# Side-chain swaps in a minibinder against an Amycolatopsis cyclase

The starting design is a 77-residue minibinder modelled against a cyclase from Amycolatopsis. All structures and binding effects here are computed, and none is measured.

Target: MVTTEEQTRSSITIAAAPAVVMAAIADFESYPRWAAEIIHSEILEPGTDGRAHRVRMHIDAAAIRDEQVLRYRWDGDRSVQWTLESSRILHSLDGSYTLTATDAGTLVTYRLTLVLKVKVLGVLRRQAERIIIERALAGLARHVMAPAS

Starting design: RRRRVRRRFRRALRRALRFLERTERRGGGASGELIRILEQALDALDKVDDDEFEAFVAVYAFLLKIVKSHYPHHHHR

Backbone model:
């Protein structure tokens, strides 16, 4: 239960069913179109039902292009979590989406913890986490609600 | 070689900081978060081992990019 009170999180409501939202989250090849900083996504280990277990992402990290390998665990349309296997700038990464059905659609909660390979002030790290979360949720919502063509 | 790159990086950080401080005083606090990041980078730079310098640059460049992307009026270009 306790991700610490220090784990950065935020939520958005998307006017779509949980299955639609989760399908968008699982569509890793589409990430460059909506997820900021992601240049390319590649499924390394496909899972059952199109839910990949391992993904490589190429991240525009300004001074370098970071190559991140992420391991994913899925729980139906209720949640997904991922952890970092490798990165050039991160020591670790823990992320998750939790989807709760509502009358207005789906409440999507994104939780993120980053540990950078170089020590930085916690305030700065948490600020970066908040911005990453906010942009991801906004991008996902726009992507889910965009016309299919 | 690493010492020369570190001195150049420090100068670049100072130039960016001075530019933002002048701009912020004229236009308000939109870049205050970027100023804070640059100040922290400058303070930490002298404490970073040469072995960690490349990671230091990469981490702070990433943080600056993330924060910069959040300010629609300052960095639309």
């Amino acid at each position: 239960m306790v991700t610490t009170e220090e784990q950065t999180r935020s939520s958005i409501t998307i006017a779509a069913a949980p299955a639609v939202v989760m399908a968008a989250i699982a569509d890793f090849e589409s990430y460059p179109r909506w997820a900021a900083e992601i240049i390319h996504s590649e499924i390394l280990e496909p899972g059952t039902d199109g839910r990949a277990h391992r993904v490589r992402m190429h991240i525009d990290a300004a001074a370098i292009r970071d190559e991140q390998v992420l391991r994913y665990r899925w729980d139906g349309d209720r949640s997904v979590q991922w952890t970092l296997e490798s990165s050039r700038i991160l020591h670790s990464l823990d992320g998750s989406y939790t989807l709760t059905a509502t009358d207005a659609g789906t409440l999507v909660t994104y939780r993120l913890t980053l540990v950078l390979k170089v020590k930085v002030l916690g305030v700065l790290r948490r600020q970066a986490e908040r911005i990453i979360i906010e942009r991801a949720l906004a991008g996902l919502a726009r992507h889910v609600m965009a016309p299919a063509s | 070689r690493r010492r020369r790159v570190r001195r150049r990086f420090r100068r670049a950080l100072r130039r960016a900081l001075r530019f933002l401080e002048r701009t912020e005083r004229r236009g308000g606090g939109a870049s205050g978060e970027l100023i804070r990041i640059l100040e922290q980078a400058l303070d930490a730079l002298d404490k970073v081992d040469d072995d960690e310098f490349e990671a230091f640059v990469a981490v702070y460049a990433f943080l600056l990019k993330i924060v910069k992307s959040h300010y629609p009026h300052h960095h639309h270009r």

The binder's third helix lays Val59, Phe62, Leu63 and Ile66 across a hydrophobic target surface that includes Ile89, Leu116, Val120 and Ile131. Binder Lys65 forms a salt bridge with target Asp60, while the second helix meets target Leu121, Leu124 and Gln127. Every swap is in the binder, and each design is compared with the best so far, called the parent sequence.

## 1. Positions 33 and 66

With p.Glu33Gln and p.Ile66Gln, predicted affinity falls sharply, and the binder cannot be placed reliably. In the parent, Glu33 hydrogen-bonds to target Gln127, and Ile66 nestles against target Glu37, Ala128, Ile131 and Ile132. A polar amide probably suits that largely hydrophobic pocket poorly, though neither swap is isolated.

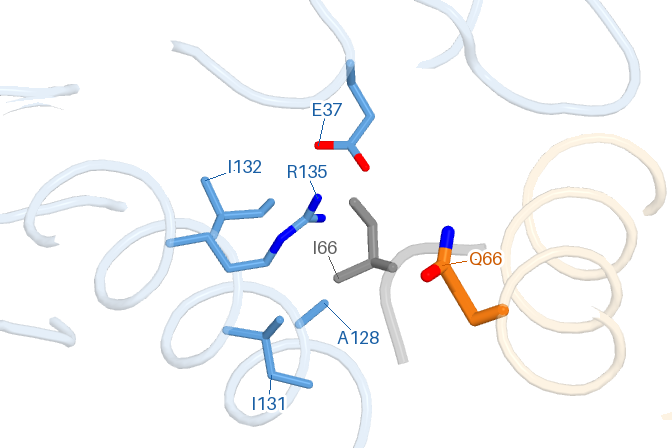
p.Ile66Gln overlaid on the parent pose near target Ala128, Ile131 and Ile132, with the old side chain gray, the new one orange and target residues blue. These views use one predicted model apiece and draw its polar contacts as dashes; the text goes by what most predictions agree on, which may be fewer bonds.

## 2. Positions 59, 65 and 70

Combining p.Val59Ile, p.Lys65Phe and p.His70Ile gives a far poorer predicted binder, with an uncertain pose. Val59 normally contacts target Ile89, Leu116 and Val118, and His70 rests against target Ile131. Phenylalanine cannot reproduce the Lys65 salt bridge to target Asp60, which may be part of the cost.

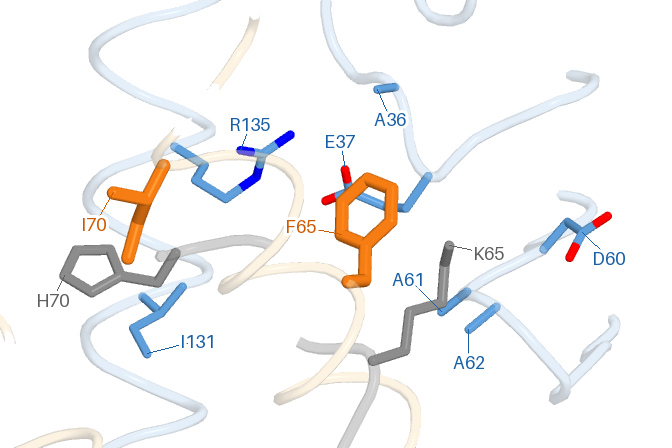
p.Lys65Phe and p.His70Ile with target Glu37, Asp60 and Ile131.

## 3. Position 64

Computed binding goes up with p.Leu64Phe. Neither side chain touches the target consistently, and binder Lys65 loses some packing against target Glu37, so the contacts do not explain the gain. This design becomes the parent sequence.

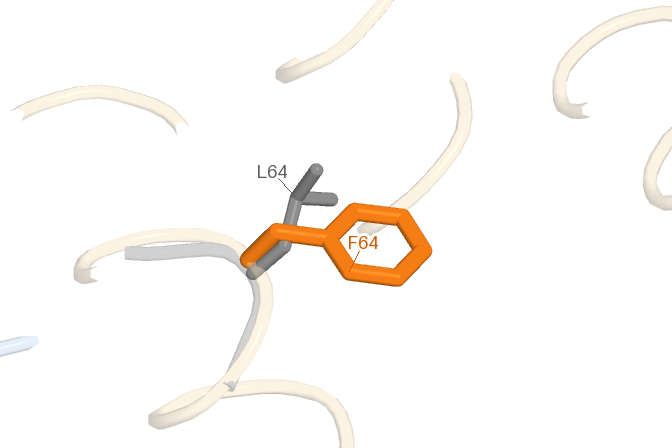
p.Leu64Phe, with no target residue near enough to draw.

## 4. Positions 58, 59 and 69

The set p.Ala58Met, p.Val59Trp and p.Ser69Trp is computed to be strongly unfavorable, leaving no dependable pose. In the parent, Ala58 meets target Ile64, Val59 meets target Leu116 and Val118, and Ser69 hydrogen-bonds to target Arg135. All three replacements are much larger, so crowding is plausible.

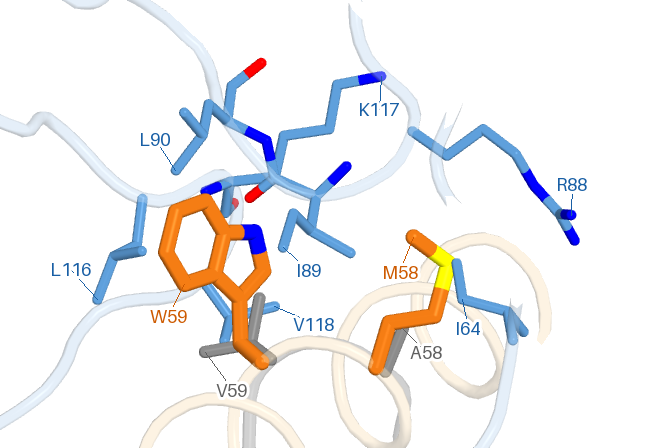
p.Val59Trp and p.Ala58Met overlaid on the parent pose near target Ile64, Leu116 and Val118.

## 5. Positions 56, 59 and 63

Predicted affinity falls steeply with p.Phe56Ala, p.Val59Thr and p.Leu63Lys, and the binding mode is unresolved. The original residues together cover target Leu116, Val118 and Val120. Removing a ring while adding a hydroxyl and a charge probably spoils the match to this nonpolar patch.

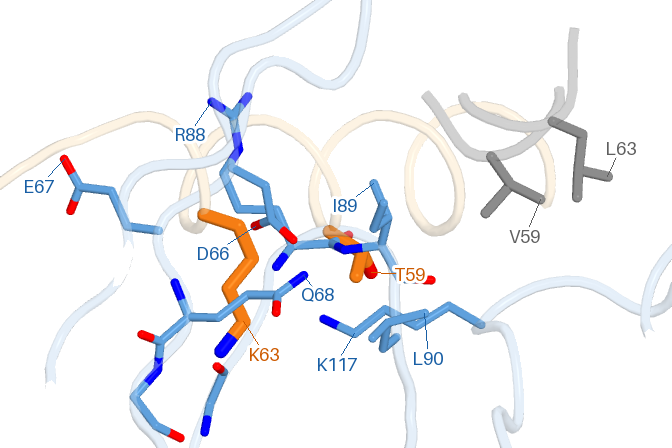
p.Val59Thr and p.Leu63Lys overlaid on the parent pose near target Arg88, Ile89 and Leu90.

## 6. Position 56

On its own, p.Phe56Leu makes a much poorer predicted binder, without a trustworthy pose. Phe56 lies against target Val118. Leucine is also hydrophobic, so the ring's size or flat shape seems to matter.

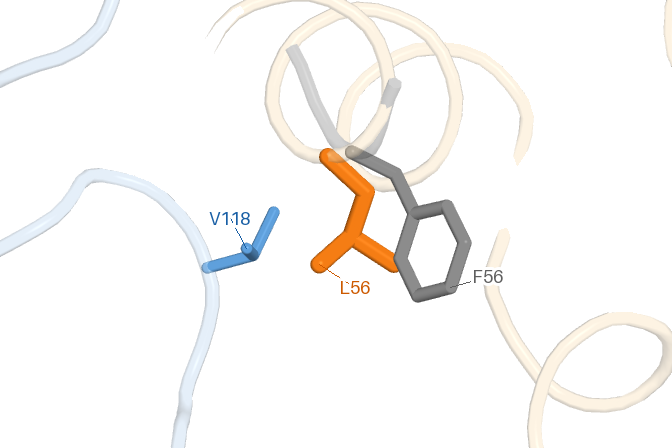
p.Phe56Leu overlaid on the parent pose beside target Val118.

## 7. Positions 60, 61 and 65

After p.Tyr60Asn, p.Ala61Thr and p.Lys65Ser, computed binding goes far down and placement is unclear. In the parent, Tyr60 covers target Val120, Ala61 touches target Ala63, and Lys65 pairs with target Glu37 and Asp60. The design gives up both an aromatic surface and a positive charge, and either could matter.

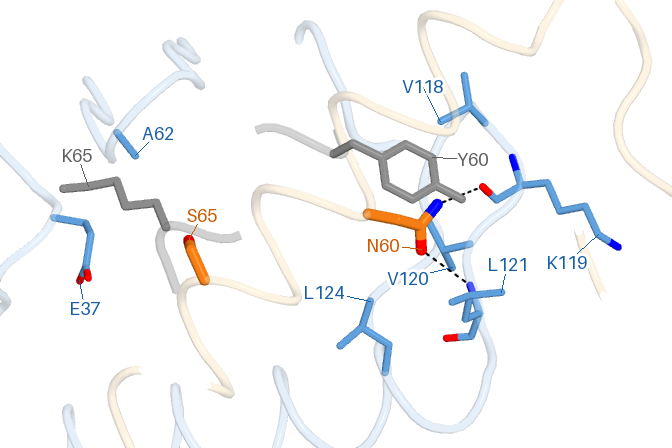
p.Tyr60Asn and p.Lys65Ser with target Glu37, Ala62 and Val120.

## 8. Positions 61, 63 and 66

Together, p.Ala61Gly, p.Leu63Gln and p.Ile66Leu are computed to be highly unfavorable, and no reliable complex emerges. Glycine may loosen the helix, glutamine brings polarity where Leu63 meets target Leu116 and Val120, and leucine changes the branching beside target Ile131 and Ile132. Their effects cannot be separated.

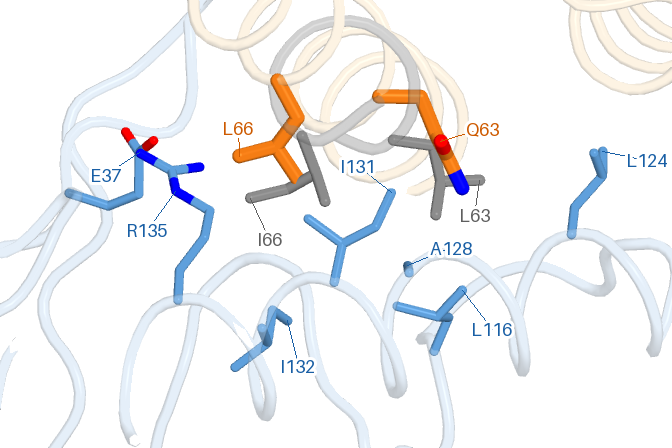
p.Ile66Leu and p.Leu63Gln overlaid on the parent pose near target Leu116, Ile131 and Ile132.

## 9. Positions 65, 67 and 71

The design with p.Lys65Arg, p.Val67Ile and p.Tyr71Gly is a far poorer predicted binder. Yet Arg65 keeps both salt bridges, Ile67 adds target Gln127 to its contact with Ile131, and Gly71 loses only a glancing touch on Gln127. These contacts leave the drop unexplained.

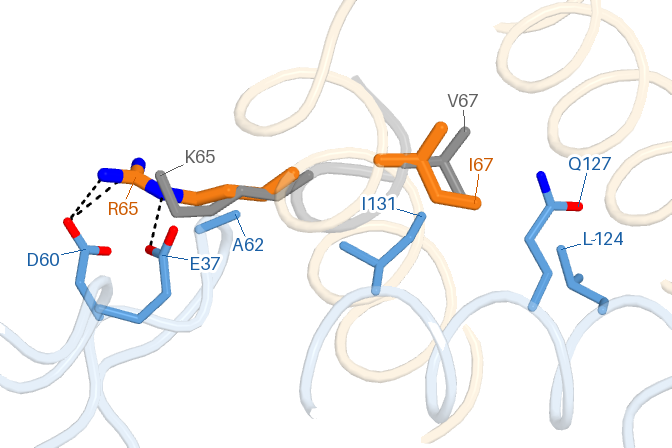
p.Lys65Arg and p.Val67Ile with target Glu37, Asp60, Gln127 and Ile131.

## 10. Position 60

With p.Tyr60Asn alone, predicted affinity falls heavily and the pose becomes uncertain. A short polar amide probably cannot cover target Val120 as the tyrosine ring does. This swap could by itself account for the outcome of design 7.

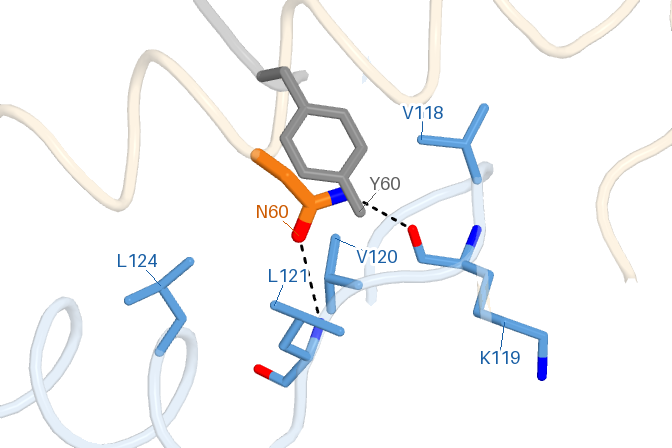
p.Tyr60Asn beside target Val118, Lys119 and Val120.

## 11. Positions 60 and 65

Pairing p.Tyr60Asn with p.Lys65Ser sends computed binding far down, again without a settled pose. Serine cannot form salt bridges with target Glu37 and Asp60, but Asn60 is already so damaging that the separate cost of Ser65 is unknown.

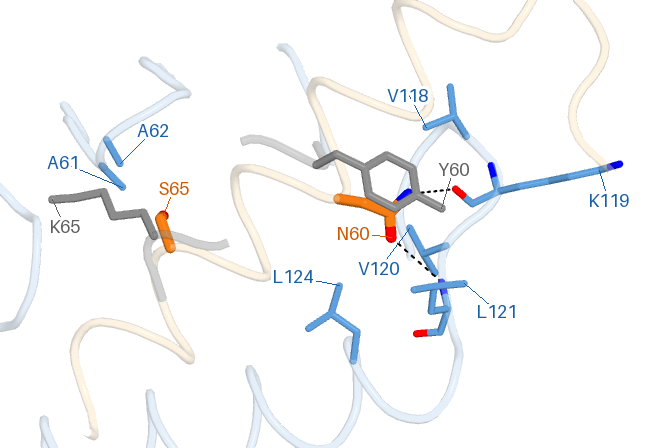
p.Tyr60Asn and p.Lys65Ser with target Ala61, Ala62 and Val120.

## 12. Positions 52 and 66

Under p.Glu52Val and p.Ile66Val, predicted affinity falls a long way. Position 52 only grazes target Val118 before and after. The shorter Val66 keeps target Ala128, Ile131 and Ile132 but loses Glu37. Nearby, binder Lys65 gains packing while binder Ala61 leaves target Ala63. A looser fit at 66 is one possible cause.

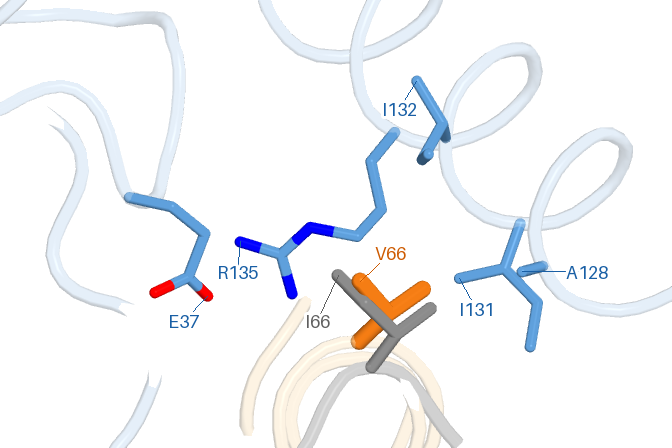
p.Ile66Val among target Glu37, Ala128, Ile131 and Ile132.

## 13. Positions 33 and 55

Introducing p.Glu33Thr and p.Ala55Ile yields a better predicted binder. Thr33 gives up the hydrogen bond to target Gln127, only brushing it and Leu124. Where Ala55 skimmed target Val118, Ile55 leans against target Lys117, presumably using its aliphatic stem. Binder Tyr60 gains a hydrogen bond to the target Lys119 backbone, and binder Lys65 regains packing with target Glu37. Neither swap can be credited alone, and both enter the parent sequence.

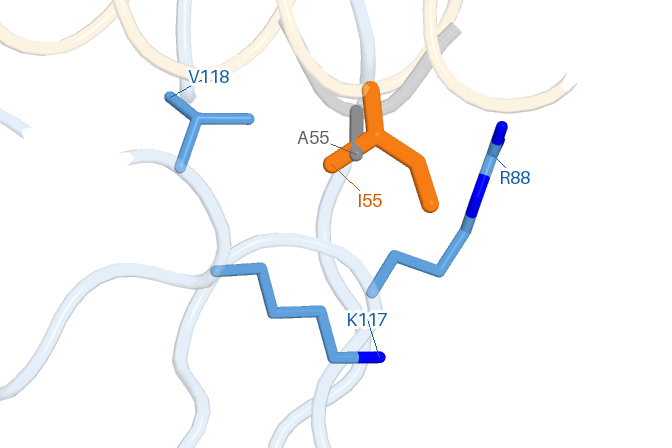
p.Ala55Ile near target Arg88, Lys117 and Val118.

## 14. Positions 62 and 63

The pair p.Phe62Leu and p.Leu63Tyr is computed to be very unfavorable, with no convincing placement. In the parent, Phe62 contacts target Ala61 and Ile89, and Leu63 contacts target Leu116 and Val120. Moving the aromatic bulk along by one residue may leave a gap at one site and crowd the other.

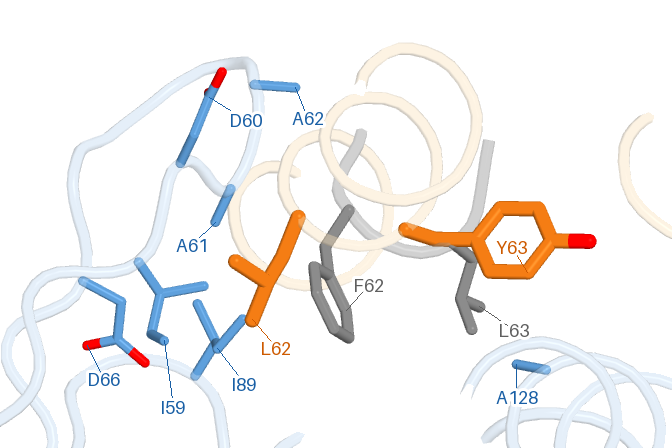
p.Leu63Tyr and p.Phe62Leu overlaid on the parent pose near target Ala61, Ile89 and Ala128.

## 15. Positions 55 and 66

Computed binding goes down sharply with p.Ile55Phe and p.Ile66Met. Phe55 trades target Lys117 for Ile89 and Val118, while Met66 keeps target Ala128 and Ile131 but loses Glu37 and Ile132. Binder Phe62 gains target Ile64, but binder Ala61, Leu63 and Lys65 each lose packing, suggesting that the helix sits less snugly.

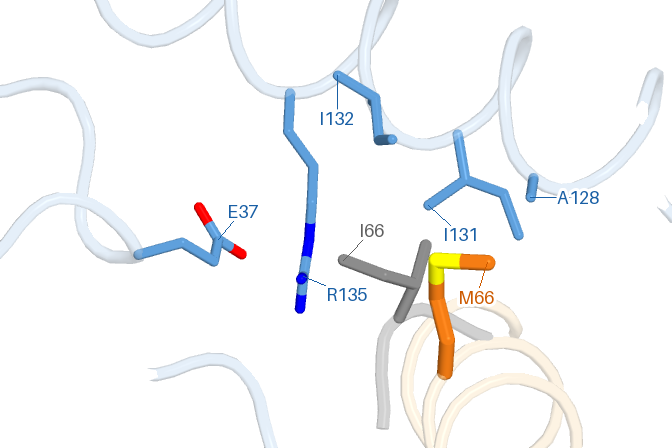
p.Ile66Met among target Glu37, Ala128, Ile131 and Ile132.

## 16. Position 37

Predicted affinity falls with p.Ile37Gly. Ile37 presses against target Leu124, whereas glycine only skims Leu121 and Leu124. Binder Leu63 and Phe64 pick up target Leu124, but Leu63 loses target Leu116, and binder Lys65 loses packing with both acidic partners. The third helix apparently shifts toward the vacancy without making up for it.

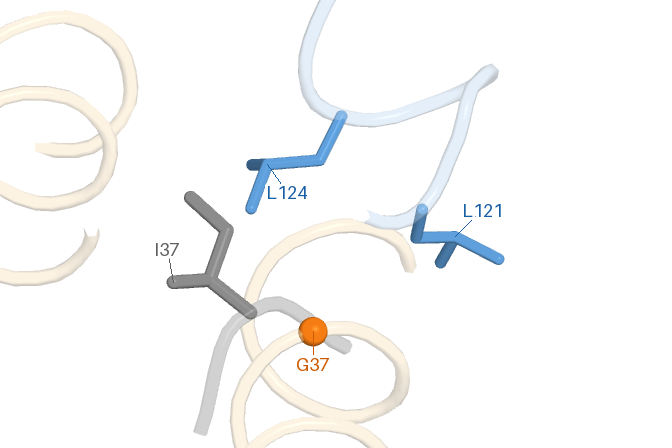
p.Ile37Gly beside target Leu121 and Leu124.

## 17. Positions 36, 44 and 70

With p.Arg36Ala, p.Ala44Glu and p.His70Arg, predicted affinity rises. Position 36 stays marginal near target Leu124. Glu44 contacts target Lys119, where alanine had no lasting partner. Arg70 keeps the histidine's contact with target Ile131 and adds a salt bridge to target Glu134, while binder Ala61 loses target Ala63. Better charge matching at the rim may help, though no swap is isolated. All three are kept.

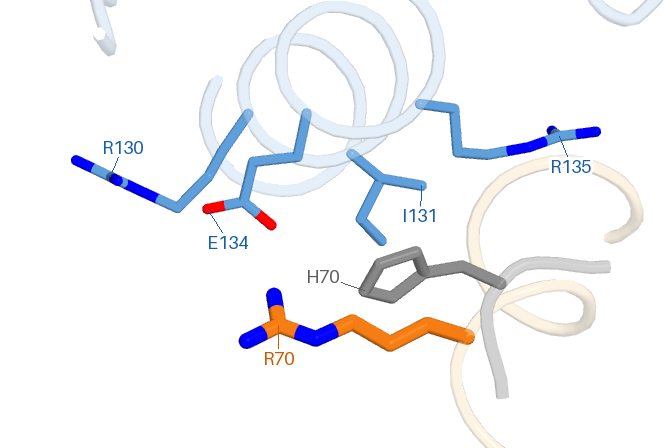
p.His70Arg near target Ile131, Glu134 and Arg135.

## What the predictions favor

Design 17 is the best overall, a far better predicted binder than the start, with a confidently modelled interface. It carries p.Glu33Thr, p.Arg36Ala, p.Ala44Glu, p.Ala55Ile, p.Leu64Phe and p.His70Arg.

Final design: RRRRVRRRFRRALRRALRFLERTERRGGGASGTLIAILEQALDELDKVDDDEFEIFVAVYAFLFKIVKSRYPHHHHR

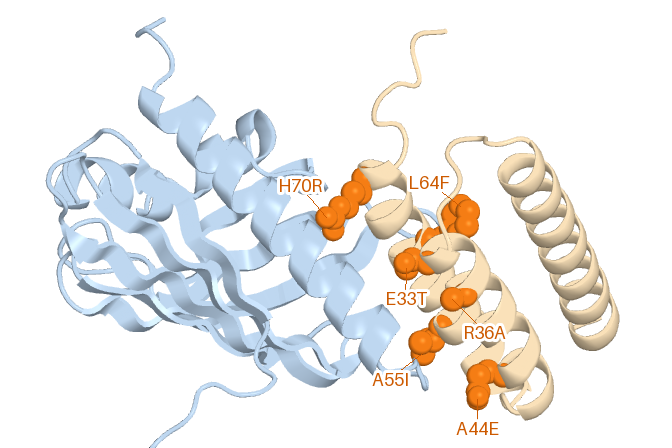
The final complex, with the target pale blue, the binder pale orange and side chains that differ from the start as orange spheres.

The predictions favor preserving the hydrophobic center. Single swaps support binder Phe56 against target Val118, Tyr60 against target Val120, and Ile37 against target Leu124, as well as Phe64, whose role is unexplained. Binder Val59, Phe62, Leu63 and Ile66 also appear to need closely fitting nonpolar side chains, although they change only alongside other positions.

Around that center, the favored design places binder Ile55 against target Lys117, a hydroxyl at Ser69 beside target Arg135, and opposite charges together: binder Lys65 with target Glu37 and Asp60, Arg70 with target Glu134, and Glu44 near target Lys119. The predictions argue against shrinking the anchors at 37, 56 and 60 and, less directly, against adding polarity or much bulk to the central face of the third helix.